Scientist: An arginine juts from a helix of our target, an anti-sigma factor, toward two aspartates of a nanobody binder.

The target sequence is: MATVELRFSALPEHVRTARLVAAAVARRAGVDEAVLDEVRLAVGEACTRAVGLHQHVGITAPVKVSLIEEEKQFSIEVGDEAPHAVPGVKTSGDAVDELEAEEDEMGLAVISGLVDDVEVSAGEDGGLIRMTWPTASAVLPPI

The starting binder is: EVQLVESGGGVVQPGGSLRLSCVASRITFNYNDMAWYRQTPGNQRDWLATILDTGSPKYADSVKGRFTVSRDNAKNTVYLQMNSLRPEDTALYYCRDTDYNYWGQGTLVTVSS

Computed backbone of the complex, before any changes:
Amino acid sequence: MATVELRFSALPEHVRTARLVAAAVARRAGVDEAVLDEVRLAVGEACTRAVGLHQHVGITAPVKVSLIEEEKQFSIEVGDEAPHAVPGVKTSGDAVDELEAEEDEMGLAVISGLVDDVEVSAGEDGGLIRMTWPTASAVLPPI
Amino acid sequence: EVQLVESGGGVVQPGGSLRLSCVASRITFNYNDMAWYRQTPGNQRDWLATILDTGSPKYADSVKGRFTVSRDNAKNTVYLQMNSLRPEDTALYYCRDTDYNYWGQGTLVTVSS
């Protein structure tokens, strides 16, 4: 298992670099060429969401992207440090909280449309989106 | 200040077609992935399509085969060609710059018999 970590300030111009690096590492890890555009777009969406959360809340801490190579899969984790609603605890009745929840669900819906294996965790200290793709071994046909 | 302006919305009968345009200003359009969304009252915005800076399109399952996204980088414009329109396609349609998370004001599409 090999892990590469990217940390960048919450600025849109760094999102472009992060998604290009993530796609390049995914290719190196053996992710199918046919889905590398989806990798690039999904990482871009996840990073853009994280940047927006930091900017909206006024968090100066960097956005974190982890690129995780395993035996048969490649994972990308995008972390933020913005406070998220605790699962099972609703803050309904606050229009700002409802808008943030809707924007959060919209971003996750886009990622889910691009990536089959998506896991989300969230808490008061931040959120994490984990996206996973299979990697394939080349198998040479017998002569 | 980045500005995205959608146009081309209107009223059309079921089975009809419309072409939406989104013109961007003050950015280098060649390097941005651009997307289309729609929203009905009381619902969140739904992703429809994204076109990469390379011209490669991706679509939500709900619109595959009916909608086509394209771009003309020389005009800083993204298009959404909508065919075989249905009443449920009635919505406010938004253009988005995915990298910078900029949104247009939207253009209204109404599909009614």

How do they meet?

Colleague: That arginine, target Arg19, pairs with binder Asp33 and Asp99, numbering sequentially along each chain. The binder's CDR2 loop covers target Leu41, while its framework rests against target Met106, Val110 and Leu114. All structures and binding effects here are computed estimates that only experiments could confirm.

Scientist: What's the binding outcome of L52Y, in CDR2?

Colleague: A large predicted reduction. Binder Leu52 nestles against target Asp37, Arg40 and Leu41, whereas tyrosine yields no reliable model of the complex. The ring may be too bulky there.

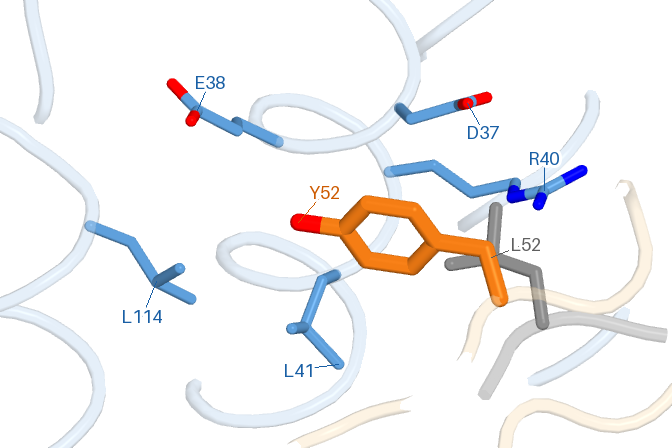
L52Y near target Asp37, Arg40 and Leu41, with the old side chain gray, the new one orange and target residues blue. The close-ups each come from a single predicted structure, whose polar contacts are dashed; the text goes by what most predictions agree on, which may be fewer bonds.

Scientist: Does Y31F, in CDR1, make the association less stable?

Colleague: No, predicted stability is about the same, so the parent sequence stays. Binder Tyr31 touches target Arg16 and makes a backbone hydrogen bond with Arg19. Phenylalanine holds no lasting contact, suggesting those interactions contribute little.

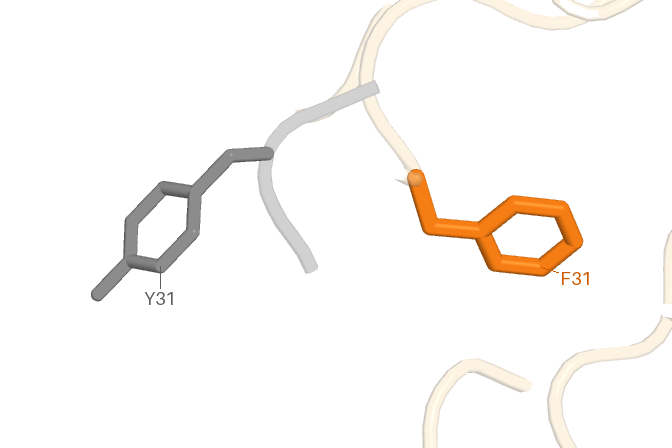
Y31F, with the old binder overlaid on the new pose and no target residue close enough to draw.

Scientist: Will the target be bound less tightly after K58R in CDR2 and D99N in CDR3?

Colleague: No, about equally tightly in the prediction, and neither is kept. Binder position 58 switches its salt bridge from target Glu38 to Asp37. Binder Asn99 gives up the bridge to target Arg19, and binder Asp33 loses one to target Arg40. The replacements could be individually harmless or offset each other.

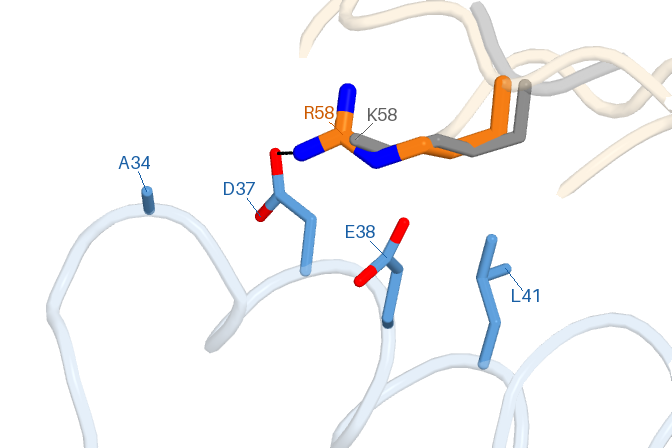
K58R beside target Asp37, Glu38 and Leu41.

Scientist: Does the L52D variant bind less or more avidly than the parent sequence?

Colleague: Far less avidly, by prediction. No dependable pose emerges. Aspartate would put a negative charge near target Asp37 and remove hydrophobic cover from Leu41. With tyrosine also failing, I infer that both leucine's shape and its nonpolar character matter.

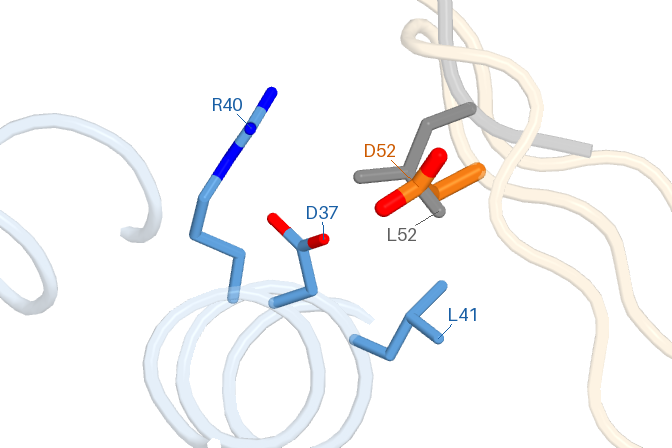
L52D beside target Asp37, Arg40 and Leu41.

Scientist: Is this binder improved by F29S with Y31E, both in CDR1?

Colleague: It appears so in the predictions, and this becomes the parent sequence. Binder position 29 has no stable target contact before or after. Binder Glu31 makes backbone hydrogen bonds with target Arg16 and Arg19, and binder Asp53 gains a salt bridge to that Arg19. Extra negative charge may suit this basic patch, but neither replacement can be credited alone.

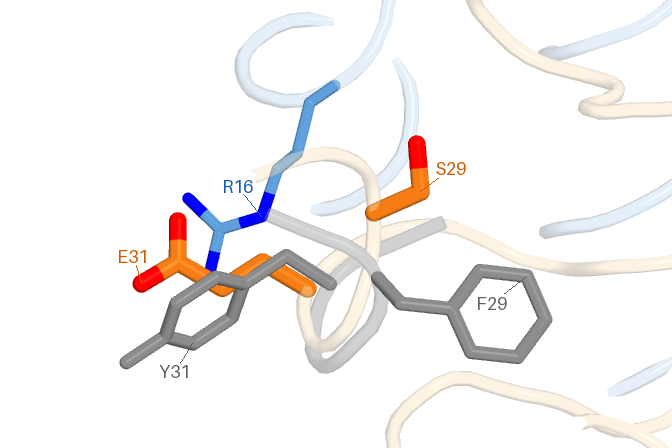
F29S and Y31E, shown with target Arg16.

Scientist: Are R96L and Y100T, in CDR3, likely to make the binder stickier?

Colleague: No, it is predicted to be much less sticky. In the parent sequence, Arg96 pairs with target Glu45, and Tyr100 lies against target Pro12 and Glu13. The variant cannot be placed reliably, and either loss could be responsible.

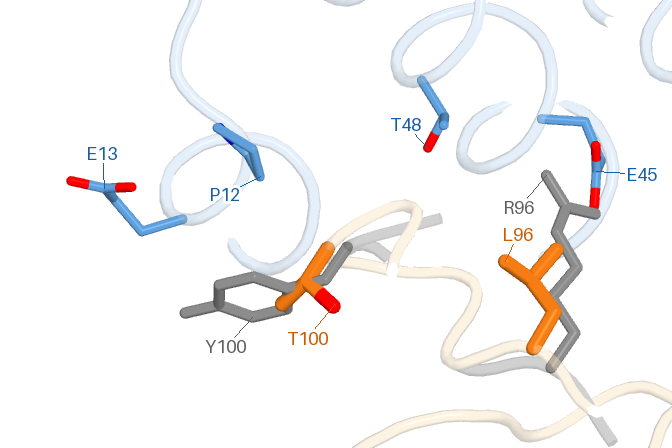
R96L and Y100T with target Pro12, Glu13, Glu45 and Thr48.

Scientist: What does D53N, in CDR2, do to binding?

Colleague: It reduces predicted binding. Binder Asp53 bridges target Arg19 and Arg40, while the similarly sized but neutral asparagine only grazes Arg40. Several hydrogen bonds also disappear, and new contacts elsewhere apparently don't compensate. That points to the charge being useful.

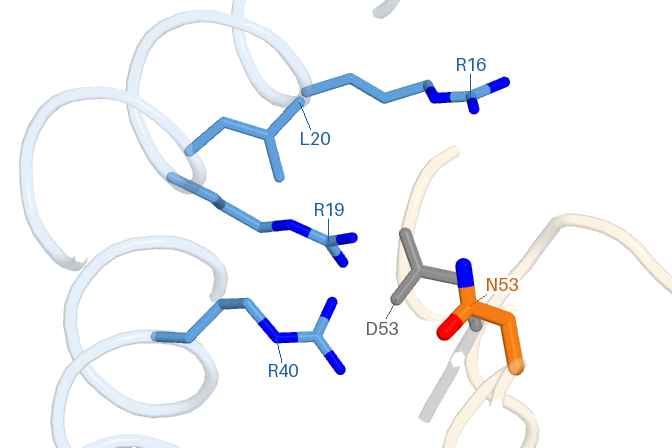
D53N among target Arg16, Arg19 and Arg40.

Scientist: Does T98S, in CDR3, make the association less stable?

Colleague: No, the modelled association becomes more stable, and Ser98 joins the parent sequence. Serine keeps the backbone hydrogen bond to target Thr48 but drops threonine's contact with target Glu45. Binder Asp33 settles against target Arg19 while losing its bridge to Arg40. These shifts don't clearly explain the gain.

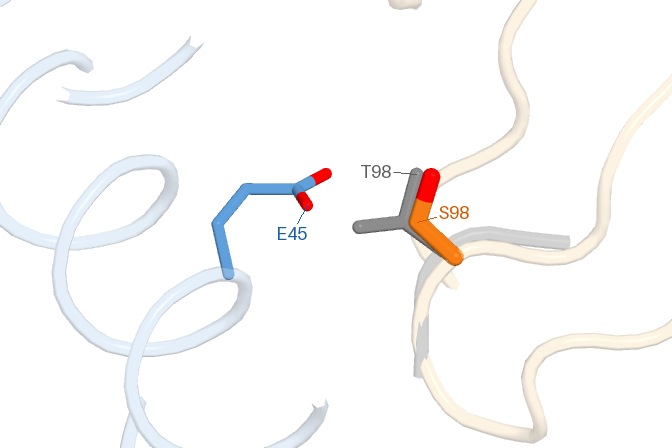
T98S beside target Glu45.

Scientist: Will the target be held less tightly after D53G?

Colleague: Yes, far less tightly, as computed. Glycine has no side chain to pair with target Arg19 and Arg40, and binder Ser98 and Asp99 lose their backbone hydrogen bonds to target Thr48. Added loop flexibility may compound the missing charge.

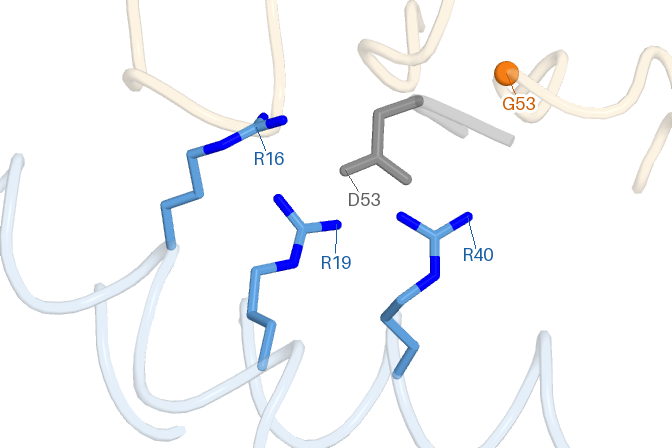
D53G with target Arg16, Arg19 and Arg40.

Scientist: Can you tell me whether the Y100L variant binds less or more avidly than the parent sequence?

Colleague: Less avidly, the prediction says. Binder Tyr100 touches target Pro12 and Glu13, but leucine reaches only Pro12. The broad aromatic ring probably covers this stretch of helix better.

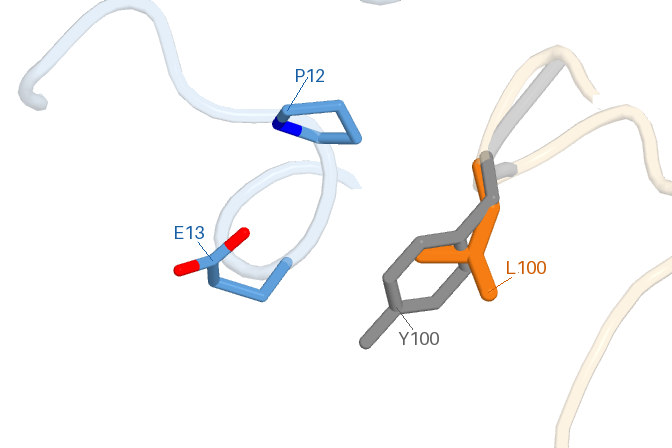
Y100L beside target Pro12 and Glu13.

Scientist: Is the binder improved by K58V?

Colleague: It appears so, by a large predicted margin, and Val58 is carried forward. Binder Lys58 touches target Leu41 and forms a salt bridge with Glu38. Valine gives up that bridge and sits against target Asp37 and Leu41. Compact nonpolar packing may be worth more here than an ion pair that competes with water. Binder Asp53 also shifts from target Arg40 toward Arg16.

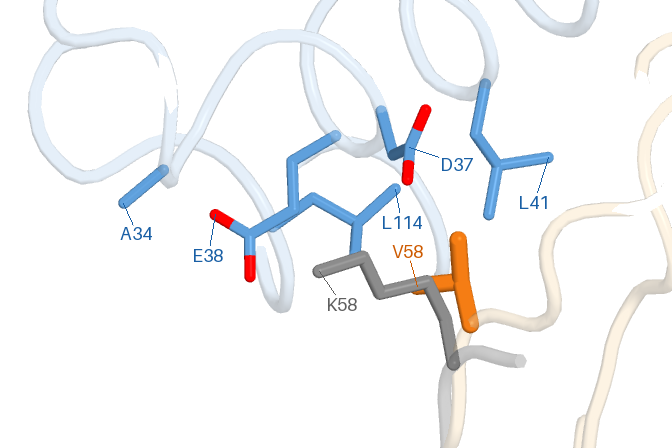
K58V near target Asp37, Glu38 and Leu41.

Scientist: Is D33E, in CDR1, likely to make the binder stickier?

Colleague: No, it is expected to be far less sticky. Glutamate preserves the salt bridge to target Arg19, but its extra length brings negative charge close to target Glu45. Binder Asp99 also loses contact with target Val15 and its hydrogen bond to Thr48. Repulsion is a plausible cause.

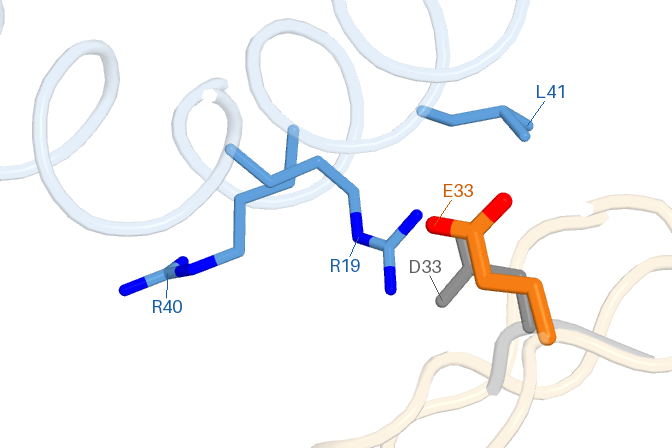
D33E with target Arg19, Arg40 and Leu41.

Scientist: What's the binding outcome of D53Y?

Colleague: A predicted reduction. Tyrosine lies against target Arg19, Leu20 and Arg40, but sacrifices aspartate's salt bridges to target Arg16 and Arg19. Packing seems a poor substitute for charge here.

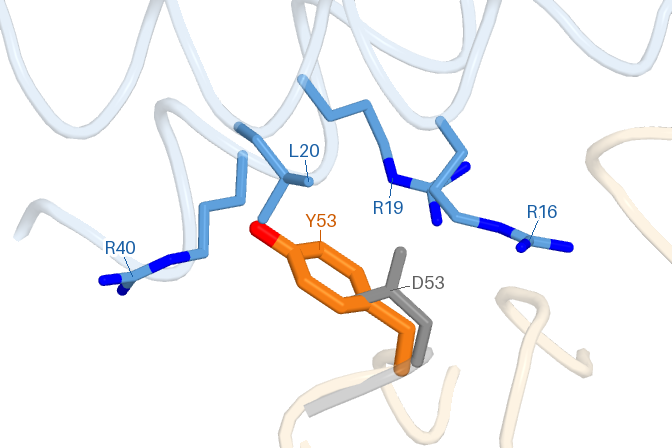
D53Y among target Arg16, Arg19, Leu20 and Arg40.

Scientist: Does D99Y destabilize the association?

Colleague: Yes, computed stability falls sharply. Tyrosine touches target Val15 and Arg16, but trades the salt bridge to target Arg19 for a hydrogen bond and loses the backbone bond to target Thr48. Since neutral asparagine is tolerated alongside K58R, bulk may matter more than lost charge.

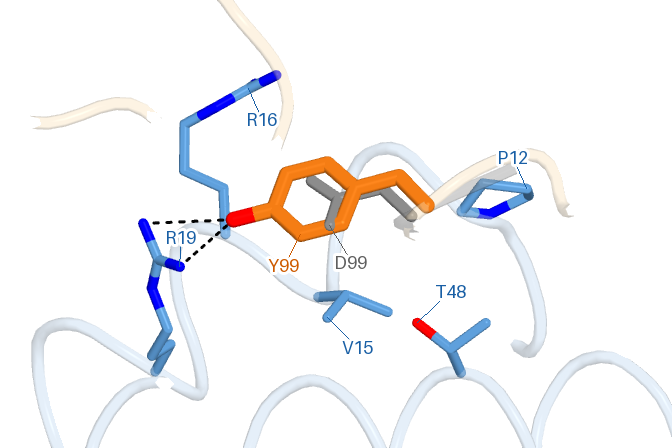
D99Y near target Val15, Arg16, Arg19 and Thr48.

Scientist: Will the target be bound less tightly after T28V, in CDR1?

Colleague: No, about equally tightly in the model, so the parent sequence stands. Neither threonine nor valine has a persistent target contact, which fits that result.

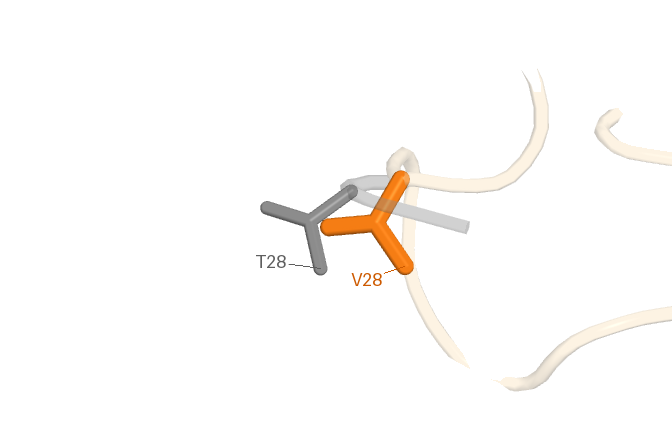
T28V, with no target residue near enough to draw.

Scientist: Does a variant with D33E and D53S bind less or more avidly than the parent sequence?

Colleague: Much less avidly, by prediction. Binder Glu33 still pairs with target Arg19, but binder Ser53 loses hold of target Arg16 and Arg19, and binder Leu52 and Asp99 shed contacts too. D33E alone is already very damaging, so serine's share is uncertain.

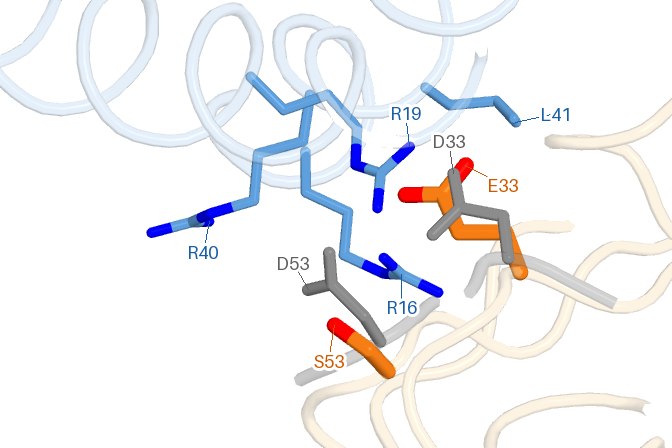
D33E and D53S with target Arg16, Arg19, Arg40 and Leu41.

Scientist: Is the binder improved by D33P with V58H?

Colleague: It appears not; predicted binding worsens. Binder Pro33 touches target Arg19 and Leu41 but cannot form a salt bridge. Binder His58 keeps valine's contacts and adds target Leu114. The lost charge is a reasonable suspect, though this pair doesn't isolate it.

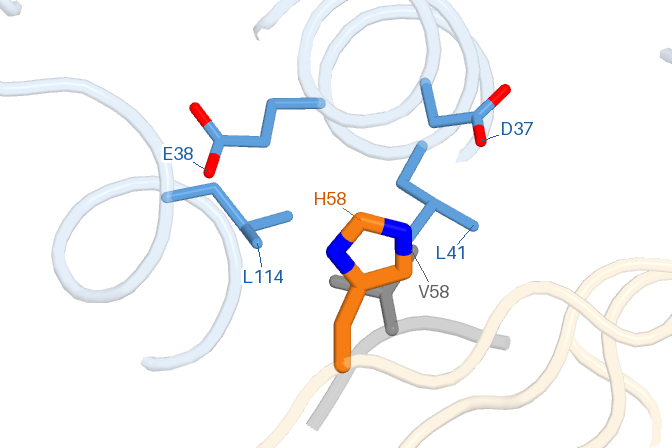
V58H near target Asp37, Leu41 and Leu114.

Scientist: Which design comes out best overall?

Colleague: The one carrying F29S, Y31E, T98S and K58V. It is predicted to bind far better than the starting binder, with a confidently modelled interface.

Its sequence is: EVQLVESGGGVVQPGGSLRLSCVASRITSNENDMAWYRQTPGNQRDWLATILDTGSPVYADSVKGRFTVSRDNAKNTVYLQMNSLRPEDTALYYCRDSDYNYWGQGTLVTVSS

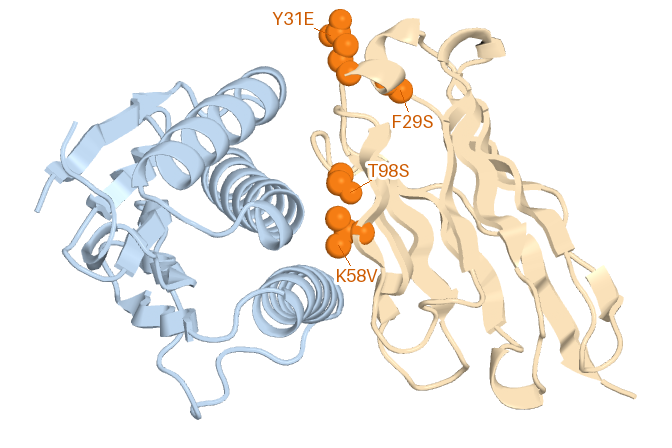
The final complex, with the target pale blue, the binder pale orange and side chains that differ from the start as orange spheres.

Scientist: So what does this target want from a binder?

Colleague: The predictions favor short acidic side chains around target Arg19, supplied by binder Asp33, Asp53 and Asp99, with Asp53 also reaching target Arg16. Around target Leu41, they favor modestly sized nonpolar residues, binder Leu52 and Val58. In CDR3 they prefer serine at 98, by target Thr48, and tyrosine at 100, against target Pro12.

The best design also retains binder Arg96 paired with target Glu45, and framework Arg45, Trp47 and Trp103 over the target's Met106, Val110 and Leu114 patch, although no variant isolates their contributions. In the binder, the predictions argue against a large ring or negative charge at 52, a neutral residue at 53, a longer acid at 33 and a bulky ring at 99.